# Reshaping an antibody interface against a HicA family toxin

A glutamate near the end of the target's last helix reaches toward the antibody, where an arginine and a tyrosine of the heavy chain meet it. The target is a HicA family toxin from a type II toxin-antitoxin system, and the binder is an antibody Fv. All structures and binding effects described here are computed, not measured.

Target sequence: MKIPRNIIGSQLATLLEVYGYKVTRQIGSHIRLTTQKNGDHHITIPLHKAIHIGTLNNILKAISDHLEIDKETLVDELFSAR

Starting Fv: VH: QVQLVQSGAEVKKPGSSVKVSCKASGGTSSRNLISWVRQAPGQGLEWMGSIFVRYGTANYAQKFQGRVTITADESTSTAYMELSSLRSEDTAVYYCARIWPAASPHWGQGTLVTVSS VL: DIQMTQSPSSVSASVGDRVTITCRASQGIYDFLNWYQQKPGKAPKLLIYAASNLASGVPSRFSGSGSGTDFTLTISSLQPEDFATYYCQQLLSGTTFGQGTKVEIK

Backbone model:
């Protein structure tokens, strides 16, 4: 599982468009992404700075749980193009 | 490494349609998000639309809605862009690209489409 | 669609000059902005991603700044290989481009 250690919020947000996530607001140093795929779901991610690996894992788990996609498959789909 | 290989140049008459293919090869996620961008001679880059290949979901630039159809075949890792009702101002090089926010965007070699009587 | 307006349309400069190119978005796009360099007959090359991050293999004389609506690409000391056309690209909604800035030798 190849989770990047230096991804920033706008990069992650762009990748998550494949799952229908769009930026819907900004709160301080964070942005809120919202999808309608498999129902309404919201996540909040840091903007401008590299996302701490623990935070990134939590975000990916939340997405995996919502979309009912195996986390390994989600990670591969988002990051293996490198 | 990811490579995007496009179909060959085409010469078309006004009023007809063109369909350009873009085959992704190399890495396993090379086929996730494909964007279509064109460039008329001496002009800038113009985004036409994008497709999430695995899900077949496309979005389009407002200028091209109604004339462009972007599709994909996941089994062949190929995206397609079809532009209808061609006019002379549609003469351009058409690129497919994987536009990542990080270090390695990949662009196809470009496909020249010439629209002339 | 989000409109991207670049200025200037062209700049004439000498080797060693500092060159500044600006890009303005029609609405806030946070830091969802890339800068590209394009030479004739070639596909665009990524220089800067997320407004300020240098892409792999790009010389440090290139830098980007800004967020929201106003963004700047700076070349600190222009080199002969830097004569090209530069584009900004927003990635917040679709991926629209600015109209380009041609940097040419004086």
């Amino acid at each position: 599982m190849k989770i990047p250690r230096n991804i920033i919020g706008s990069q992650l947000a762009t990748l998550l468009e494949v799952y229908g996530y769009k930026v819907t607001r900004q709160i301080g140093s964070h942005i809120r992404l919202t999808t309608q795929k498999n129902g309404d779901h919201h996540i909040t991610i840091p903007l401008h700075k590299a996302i701490h690996i623990g935070t990134l894992n939590n975000i990916l788990k939340a997405i995996s749980d919502h979309l009912e996609i195996d986390k390994e498959t989600l990670v591969d789909e988002l990051f293996s193009a490198r | 490494q990811v490579q995007l290989v496009q179909s060959g140049a085409e010469v078309k008459k006004p009023g007809s349609s063109v369909k350009v293919s873009c085959k992704a090869s190399g890495g396993t996620s090379s086929r996730n998000l494909i964007s279509w961008v064109r460039q008329a001679p001496g002009q800038g880059l113009e985004w036409m639309g994008s497709i999430f290949v695995r899900y077949g979901t496309a979005n389009y630039a407002q200028k091209f809605q109604g004339r462009v159809t972007i599709t994909a075949d996941e089994s062949t890792s190929t995206a397609y862009m079809e532009l209808s009702s061609l006019r002379s101002e549609d003469t351009a090089v058409y690129y497919c690209a994987r536009i990542w926010p990080a270090a390695s965007p990949h662009w196809g070699q470009g496909t020249l489409v010439t629209v002339s009587s | 669609d989000i409109q991207m307006t670049q200025s200037p349309s062209s700049v004439s400069a000498s080797v060693g000059d500092r060159v500044t190119i600006t890009c303005r978005a029609s609405q806030g796009i946070y830091d969802f902005l890339n800068w590209y360099q394009q030479k004739p007959g070639k596909a665009p090359k990524l220089l800067i991603y997320a407004a300020s991050n240098l892409a792999s293999g790009v010389p440090s004389r290139f830098s980007g700044s800004g967020s929201g609506t106003d963004f700047t690409l700076t070349i600190s000391s222009l080199q002969p290989e830097d004569f090209a056309t530069y584009y900004c690209q927003q990635l917040l909604s679709g991926t629209t481009f600015g109209q380009g800035t041609k940097v040419e030798i004086k």

Antibody residues carry H: or L: for the heavy or light chain, and unprefixed residues belong to the target. Numbering is sequential along each chain.

## Mutant 1

The changes are H:Asn32Trp, L:Phe32Ser and L:Leu92Ile. In CDR-L1, L:Phe32 lies against Ser10, Ala13, Val23 and Ile31, where helix meets sheet. L:Leu92 also touches Val23, while H:Asn32 has no settled partner.

Together they greatly weaken predicted affinity, and no reliable complex emerges. Serine probably leaves the nonpolar patch uncovered, though the other changes may contribute.

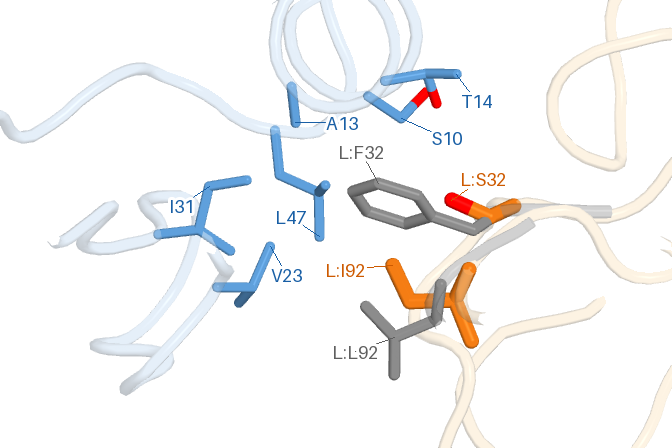
L:Phe32Ser and L:Leu92Ile near Ala13, Val23 and Ile31, with old side chains gray, new ones orange and target residues blue. Dashes in these pictures mark polar contacts in a single prediction; the discussion ignores those that don't recur across predictions.

## Mutant 2

H:Phe52Arg, H:Arg54Asp and H:Arg98Val all alter charge. In CDR-H2, H:Phe52 rests on Glu17 and Val18, and H:Arg54 forms a salt bridge with Glu77. H:Arg98 grazes Ala81.

The predicted outcome, against the starting design, is a large loss. The binding geometry is left uncertain, but aspartate would plausibly repel Glu77, and arginine is a poor cover for Val18.

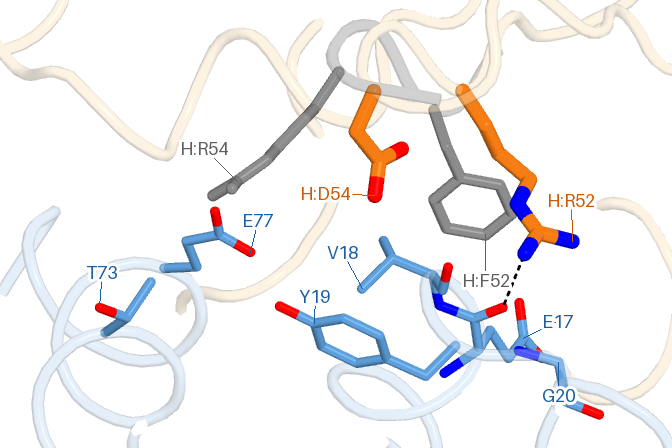
H:Phe52Arg and H:Arg54Asp beside Glu17, Val18 and Glu77.

## Mutant 3

H:Pro101Tyr and H:Ala102Arg in CDR-H3 accompany L:Phe32Leu. The proline lies against Gln11 and Thr14, with a backbone hydrogen bond to Gln11, which the alanine just reaches. L:Phe32 covers the patch around Val23.

This set seems to diminish modelled affinity sharply, leaving no dependable pose. The bulkier loop may crowd the helix, and leucine may not replace a flat ring.

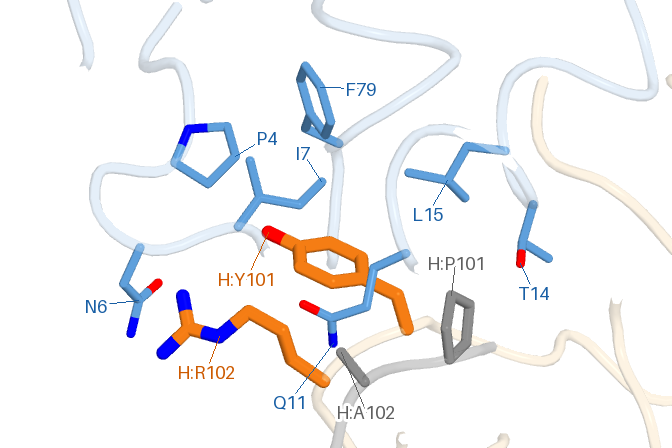
H:Pro101Tyr and H:Ala102Arg near Gln11, Thr14 and Leu15.

## Mutant 4

L:Asp31Thr is paired with L:Ala50Gln. The aspartate hydrogen-bonds to Ser10 and touches Leu47, and the alanine, in CDR-L2, sits against Ile8.

The pair weakens predicted affinity severely, and the Fv cannot be placed with confidence. Threonine may miss the hydrogen bond, or glutamine may be too long for the space beside Ile8.

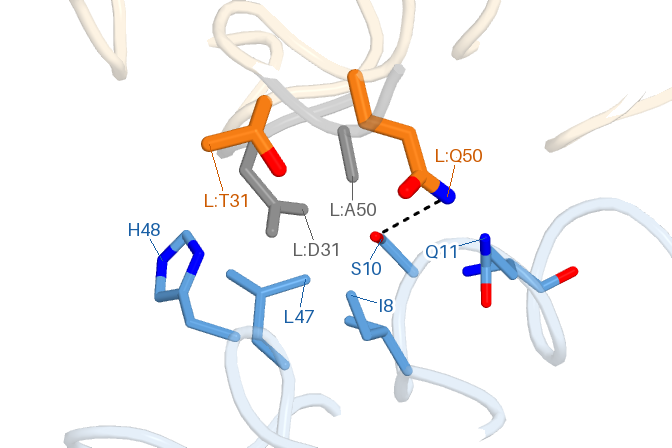
L:Asp31Thr and L:Ala50Gln with Ile8, Ser10 and Leu47.

## Mutant 5

Here the changes are H:Ser30Asn, H:Tyr55Arg and L:Tyr49Val. H:Tyr55 touches Val18 and hydrogen-bonds to Glu77, the framework residue L:Tyr49 leans on Gln11, and H:Ser30 has no regular contact.

Compared with the start, the computed outcome is a gain, and this becomes the working design. H:Arg55 keeps the Val18 contact and forms a salt bridge with Glu77. L:Val49 touches Ile8 and Gln11, L:Asn53 also reaches Ile8, and H:Asn30 brushes Ser80. The charge pairing is an attractive explanation, although it is not tested alone.

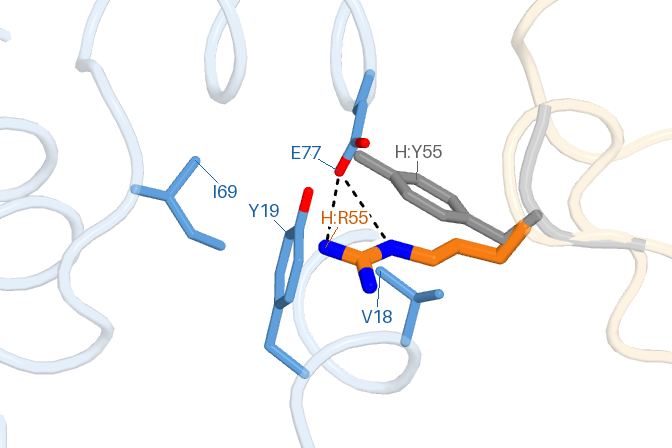
H:Tyr55Arg near Val18 and Glu77, with the old binder laid onto the new pose.

## Mutant 6

H:Ser29Gly comes with L:Asp31Tyr. The serine skims Ser80 and Ala81, and in the working design the aspartate lies against His48 and hydrogen-bonds to it.

These changes seem to diminish predicted affinity. L:Tyr31 contacts Leu47 and His48 without the hydrogen bond, and L:Ala50 leaves Ile8. New hydrogen bonds link H:Gly29 to Ala81, H:Asn32 to Glu77, H:Arg54 to Asp76 and L:Ser52 to His48, but apparently do not compensate.

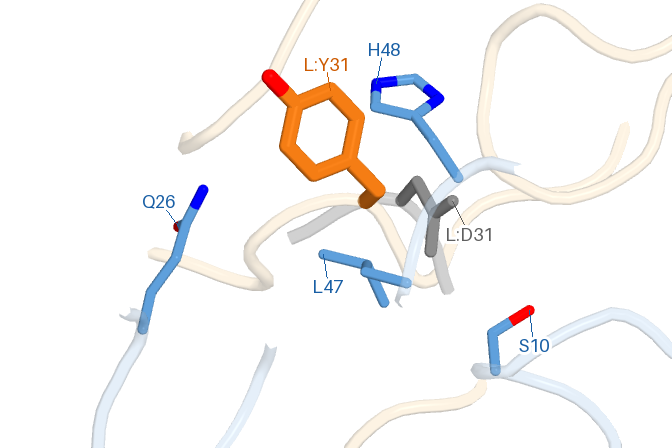
L:Asp31Tyr beside Ser10, Leu47 and His48.

## Mutant 7

H:Ser29Gly now joins H:Asn30Glu and L:Phe32Tyr. Both heavy-chain residues lightly touch the target's tail, while L:Phe32 sits among Ser10, Ala13, Val23 and Ile31.

Predicted affinity falls steeply, and there is no trustworthy complex to inspect. The patch may have no room for a hydroxyl, or the new glutamate may be unwelcome near the acidic Asp76 and Glu77.

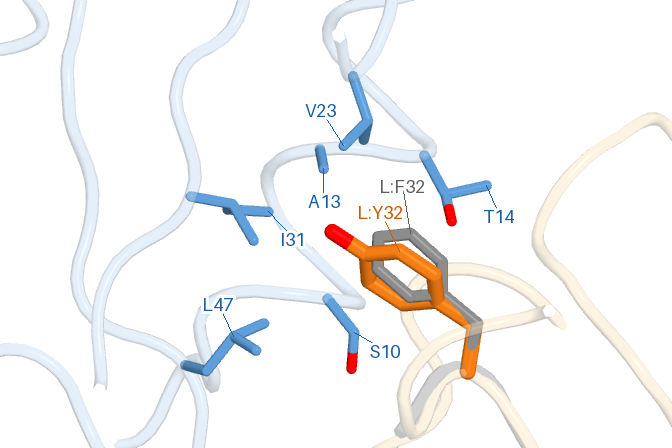
L:Phe32Tyr near Ala13, Val23 and Ile31, with the mutant laid onto the earlier design's pose.

## Mutant 8

This mutant carries H:Gly27Asp, H:Phe52Tyr and H:Arg55Glu. The glycine grazes Arg82, the other two residues touch Val18, and H:Arg55 pairs with Glu77.

Relative to the working design, the predicted result is a loss. H:Glu55 pairs with Lys37 instead, H:Tyr52 adds a hydrogen bond to Glu17, H:Asp27 meets Ala81 and H:Arg31 meets Glu77. The bridge to Lys37 is probably a poor exchange for the one to Glu77.

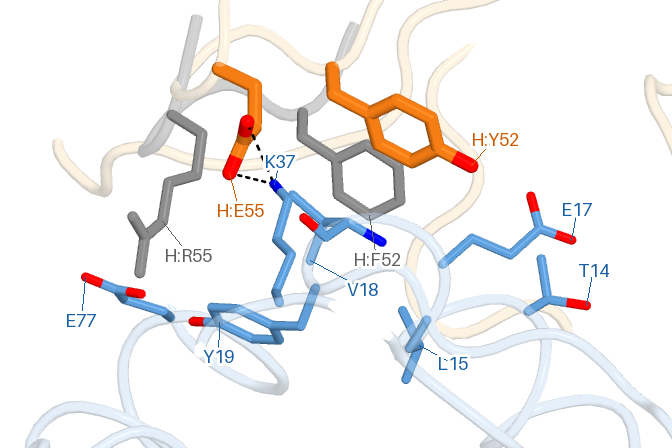
H:Phe52Tyr and H:Arg55Glu among Glu17, Val18, Lys37 and Glu77.

## Mutant 9

L:Phe32Ala and L:Leu92His alter two residues that share Val23, the phenylalanine also covering Ser10, Ala13 and Ile31.

The pair appears to cut computed affinity drastically, and no convincing pose results. Removing the ring while making its neighbour more polar probably strips away much of the hydrophobic contact here.

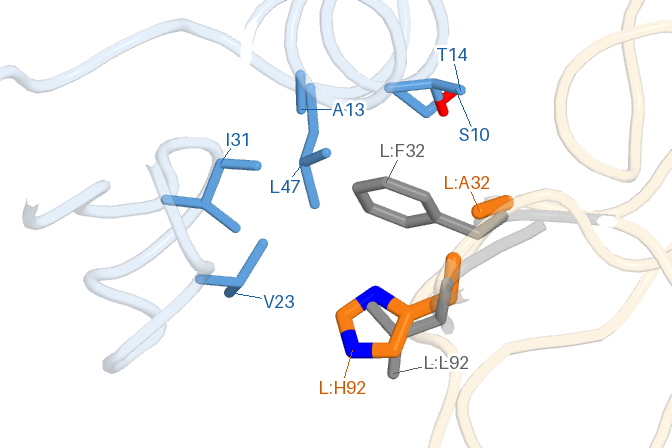
L:Phe32Ala and L:Leu92His around Val23 and Ile31, with the mutant superposed on the earlier design's pose.

## Mutant 10

H:Trp100Met and L:Phe32Gln replace an aromatic residue in each chain. The tryptophan lies on Leu15 and Phe79, and the phenylalanine spans helix and sheet around Ala13 and Val23.

The combination greatly weakens expected affinity. The Fv shifts, with H:Met100 against Gln11, Thr14 and Leu15, and L:Gln32 only skimming Ser10, Leu47 and His48. Other light-chain packing on Ile8, Gln11 and His48 is lost, suggesting that one or both rings help set the orientation.

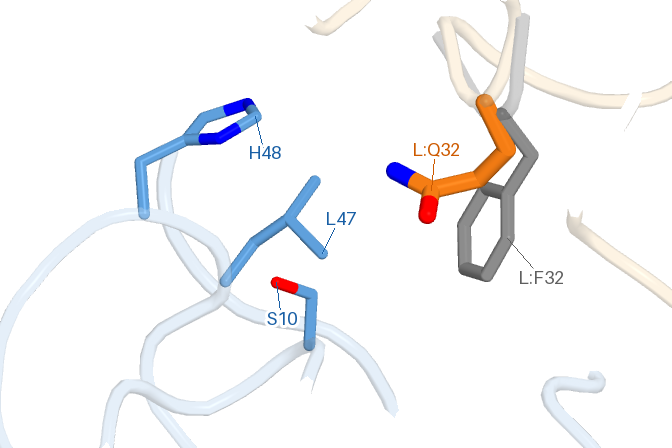
L:Phe32Gln near Ser10, Leu47 and His48, with the old binder laid onto the new pose.

## Mutant 11

L:Val49Leu and L:Leu92Tyr each enlarge a side chain. The valine touches Ile8 and Gln11, and the leucine touches Val23.

Set against the working design, the modelled outcome is a loss. L:Leu49 retains only Gln11, L:Tyr92 stays on Val23, and H:Trp100 gains Thr14. These modest differences do not clearly explain the result.

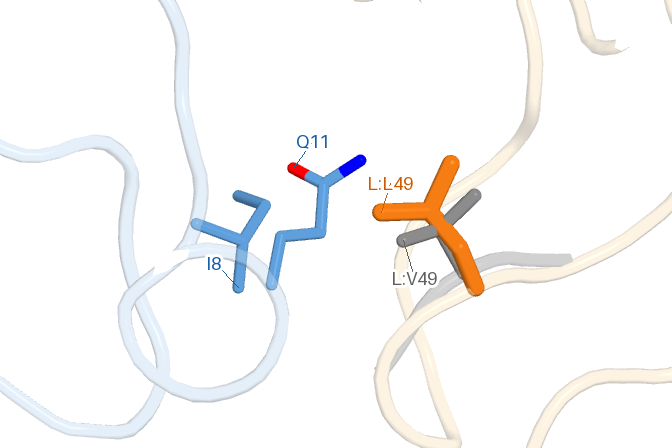
L:Val49Leu beside Ile8 and Gln11.

## Mutant 12

H:Phe52Leu and H:Thr57Leu in CDR-H2 come with L:Thr95Ser in CDR-L3. The phenylalanine rests on Val18, and neither threonine consistently reaches the target.

The trio seems to enhance predicted affinity, and all three are carried forward. Both leucines lie against Val18 and Tyr19, with H:Leu52 also touching Glu77. H:Leu33 joins them at Val18, and H:Arg55 settles against Ile69 and Glu77. Since L:Ser95 makes no steady contact, the broader hydrophobic cluster is the likelier cause.

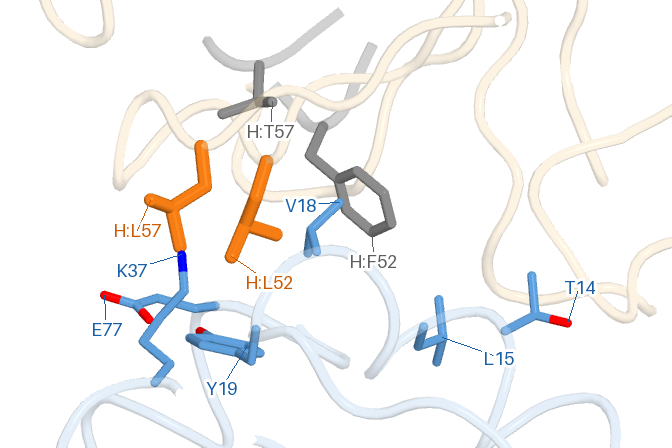
H:Phe52Leu and H:Thr57Leu with Val18, Tyr19 and Glu77.

## Mutant 13

L:Tyr30Leu, L:Asn53Met and L:Gly94Lys alter each light-chain CDR. The tyrosine stretches across Val23, Gln26, Ile31 and Leu47, the asparagine touches Ile8, and the glycine backbone hydrogen-bonds to Glu17.

These changes weaken computed affinity by a wide margin. L:Met53 and L:Lys94 preserve the old contacts, but L:Leu30 reaches only Leu47. L:Phe32 gains Leu47, while L:Leu91 loses its backbone hydrogen bond to Thr14. Reduced coverage of the sheet is the most plausible cause.

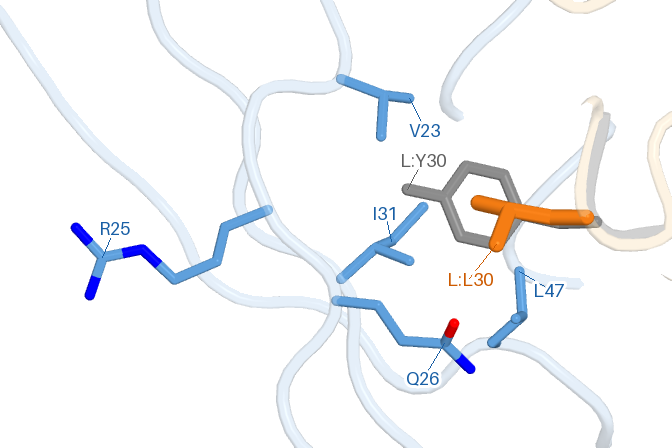
L:Tyr30Leu near Val23, Gln26, Ile31 and Leu47.

## Mutant 14

L:Tyr30Phe is combined with L:Asp31Tyr. L:Tyr30 covers the sheet and Leu47, and L:Asp31 now hydrogen-bonds to both Ser10 and His48.

The predicted outcome is a large loss from the working design. L:Phe30 holds the sheet but not Leu47, and L:Tyr31 touches Leu47 and His48 without either hydrogen bond. L:Ala50 parts from Ile8, and L:Leu91 from Thr14. As in mutant 6, a ring in place of aspartate may displace the light chain, although the missing hydroxyl next door could also matter.

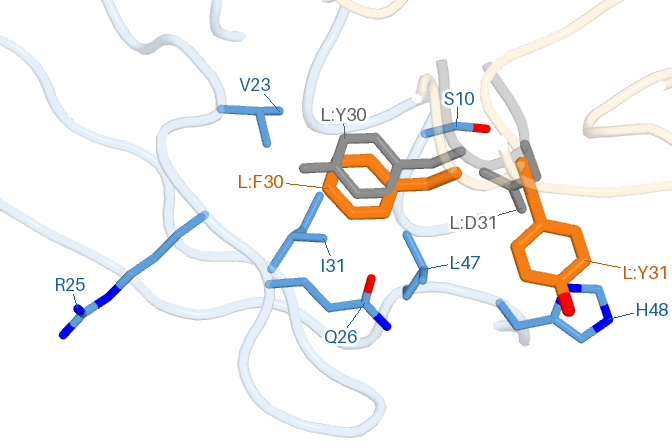
L:Tyr30Phe and L:Asp31Tyr near Ser10, Val23, Leu47 and His48.

## Mutant 15

H:Ala58Thr accompanies L:Val49Tyr, which restores the starting residue. The alanine has no stable contact, and the valine at this stage touches only Gln11.

The pair seems to enhance modelled affinity and enters the working design. L:Tyr49 lies on Gln11, and H:Thr58 just brushes Val18. Elsewhere, H:Asn59 hydrogen-bonds to Glu17 and H:Ala102 closes on Gln11, while L:Asn53 leaves Ile8. The benefit may be indirect, and it suggests that the valine was not what helped in mutant 5.

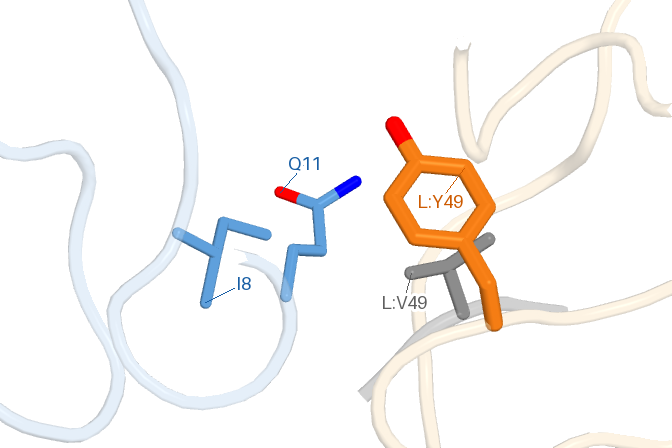
L:Val49Tyr beside Ile8 and Gln11.

## Mutant 16

The changes are H:Arg55Asp, H:Leu57Thr and H:Ala102Lys. The arginine pairs with Glu77 and touches Ile69, the leucine covers Val18 and Tyr19, and the alanine meets Gln11.

Together they strongly weaken predicted affinity. H:Asp55 and H:Thr57 both turn to Lys37, and H:Lys102 hydrogen-bonds to the backbone of Arg5 and Asn6. Salt bridges from H:Arg31 and H:Arg54 to Asp76 disappear. The new polar contacts probably cannot repay the lost charge pairing and hydrophobic cover.

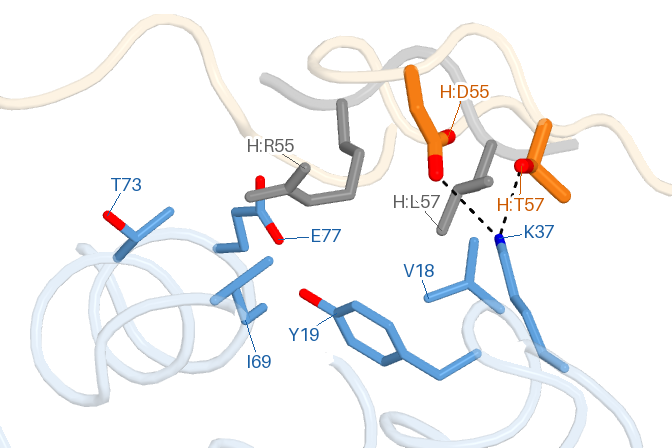
H:Arg55Asp and H:Leu57Thr among Val18, Tyr19, Lys37 and Glu77.

## Mutant 17

H:Arg31Val, H:Leu57Pro and H:Trp100Gly alter each heavy-chain CDR. The arginine pairs with Asp76, and the leucine covers Val18 and Tyr19. The tryptophan nestles among Pro4, Ile7, Leu15 and Phe79, hydrogen-bonding to the Phe79 backbone.

Against the working design, the computed outcome is a heavy loss. H:Gly100 scarcely reaches Gln11, H:Pro57 keeps only Val18, and H:Val31 touches Leu15, giving up the salt bridge. Emptying the tryptophan's pocket is probably a major cost, though all three changes may contribute.

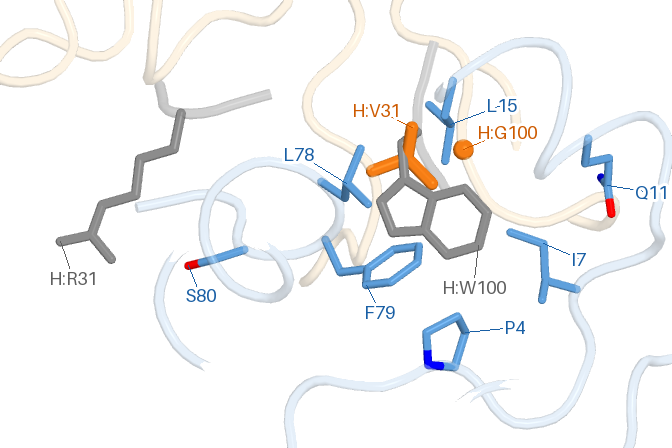
H:Trp100Gly and H:Arg31Val near Pro4, Ile7, Leu15 and Phe79.

## What the target wants from a binder

The best design overall is mutant 15, predicted to bind far better than the start. It carries H:Ser30Asn, H:Phe52Leu, H:Tyr55Arg, H:Thr57Leu, H:Ala58Thr and L:Thr95Ser, and its interface is modelled with confidence.

Final Fv: VH: QVQLVQSGAEVKKPGSSVKVSCKASGGTSNRNLISWVRQAPGQGLEWMGSILVRRGLTNYAQKFQGRVTITADESTSTAYMELSSLRSEDTAVYYCARIWPAASPHWGQGTLVTVSS VL: DIQMTQSPSSVSASVGDRVTITCRASQGIYDFLNWYQQKPGKAPKLLIYAASNLASGVPSRFSGSGSGTDFTLTISSLQPEDFATYYCQQLLSGSTFGQGTKVEIK

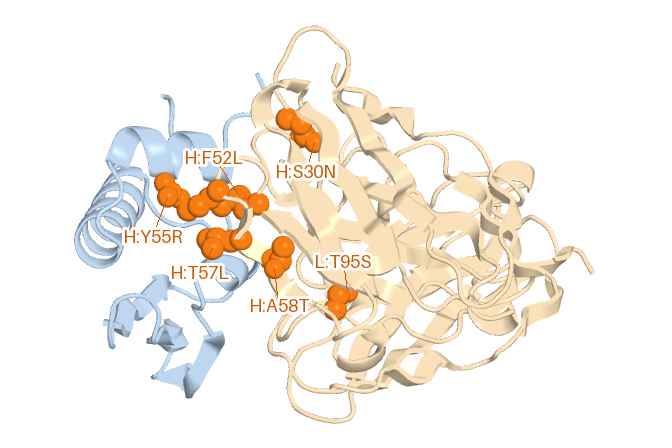
The whole final complex, with the target pale blue, the binder pale orange and side chains that differ from the start as orange spheres.

Because every mutant combines changes, preferences at single positions remain inferences. On the light chain, the predictions favor L:Tyr30 and L:Phe32 as aromatic cover for Val23 and Ile31, with L:Leu92 alongside and the short, polar L:Asp31 facing Ser10 and His48. On the heavy chain, they favor the large ring of H:Trp100 against Leu15 and Phe79, and aliphatic H:Leu52 and H:Leu57 over Val18 and Tyr19. Opposite Asp76 and Glu77 they favor positive charge, supplied by H:Arg31, H:Arg54 and H:Arg55.

The predictions argue against acidic residues facing Glu77, a smaller side chain at H:Trp100 or L:Tyr30, and a bulky ring at L:Asp31. They also favor leaving L:Phe32 alone, since every mutant that replaces it, even with tyrosine or leucine, is predicted to bind far more weakly.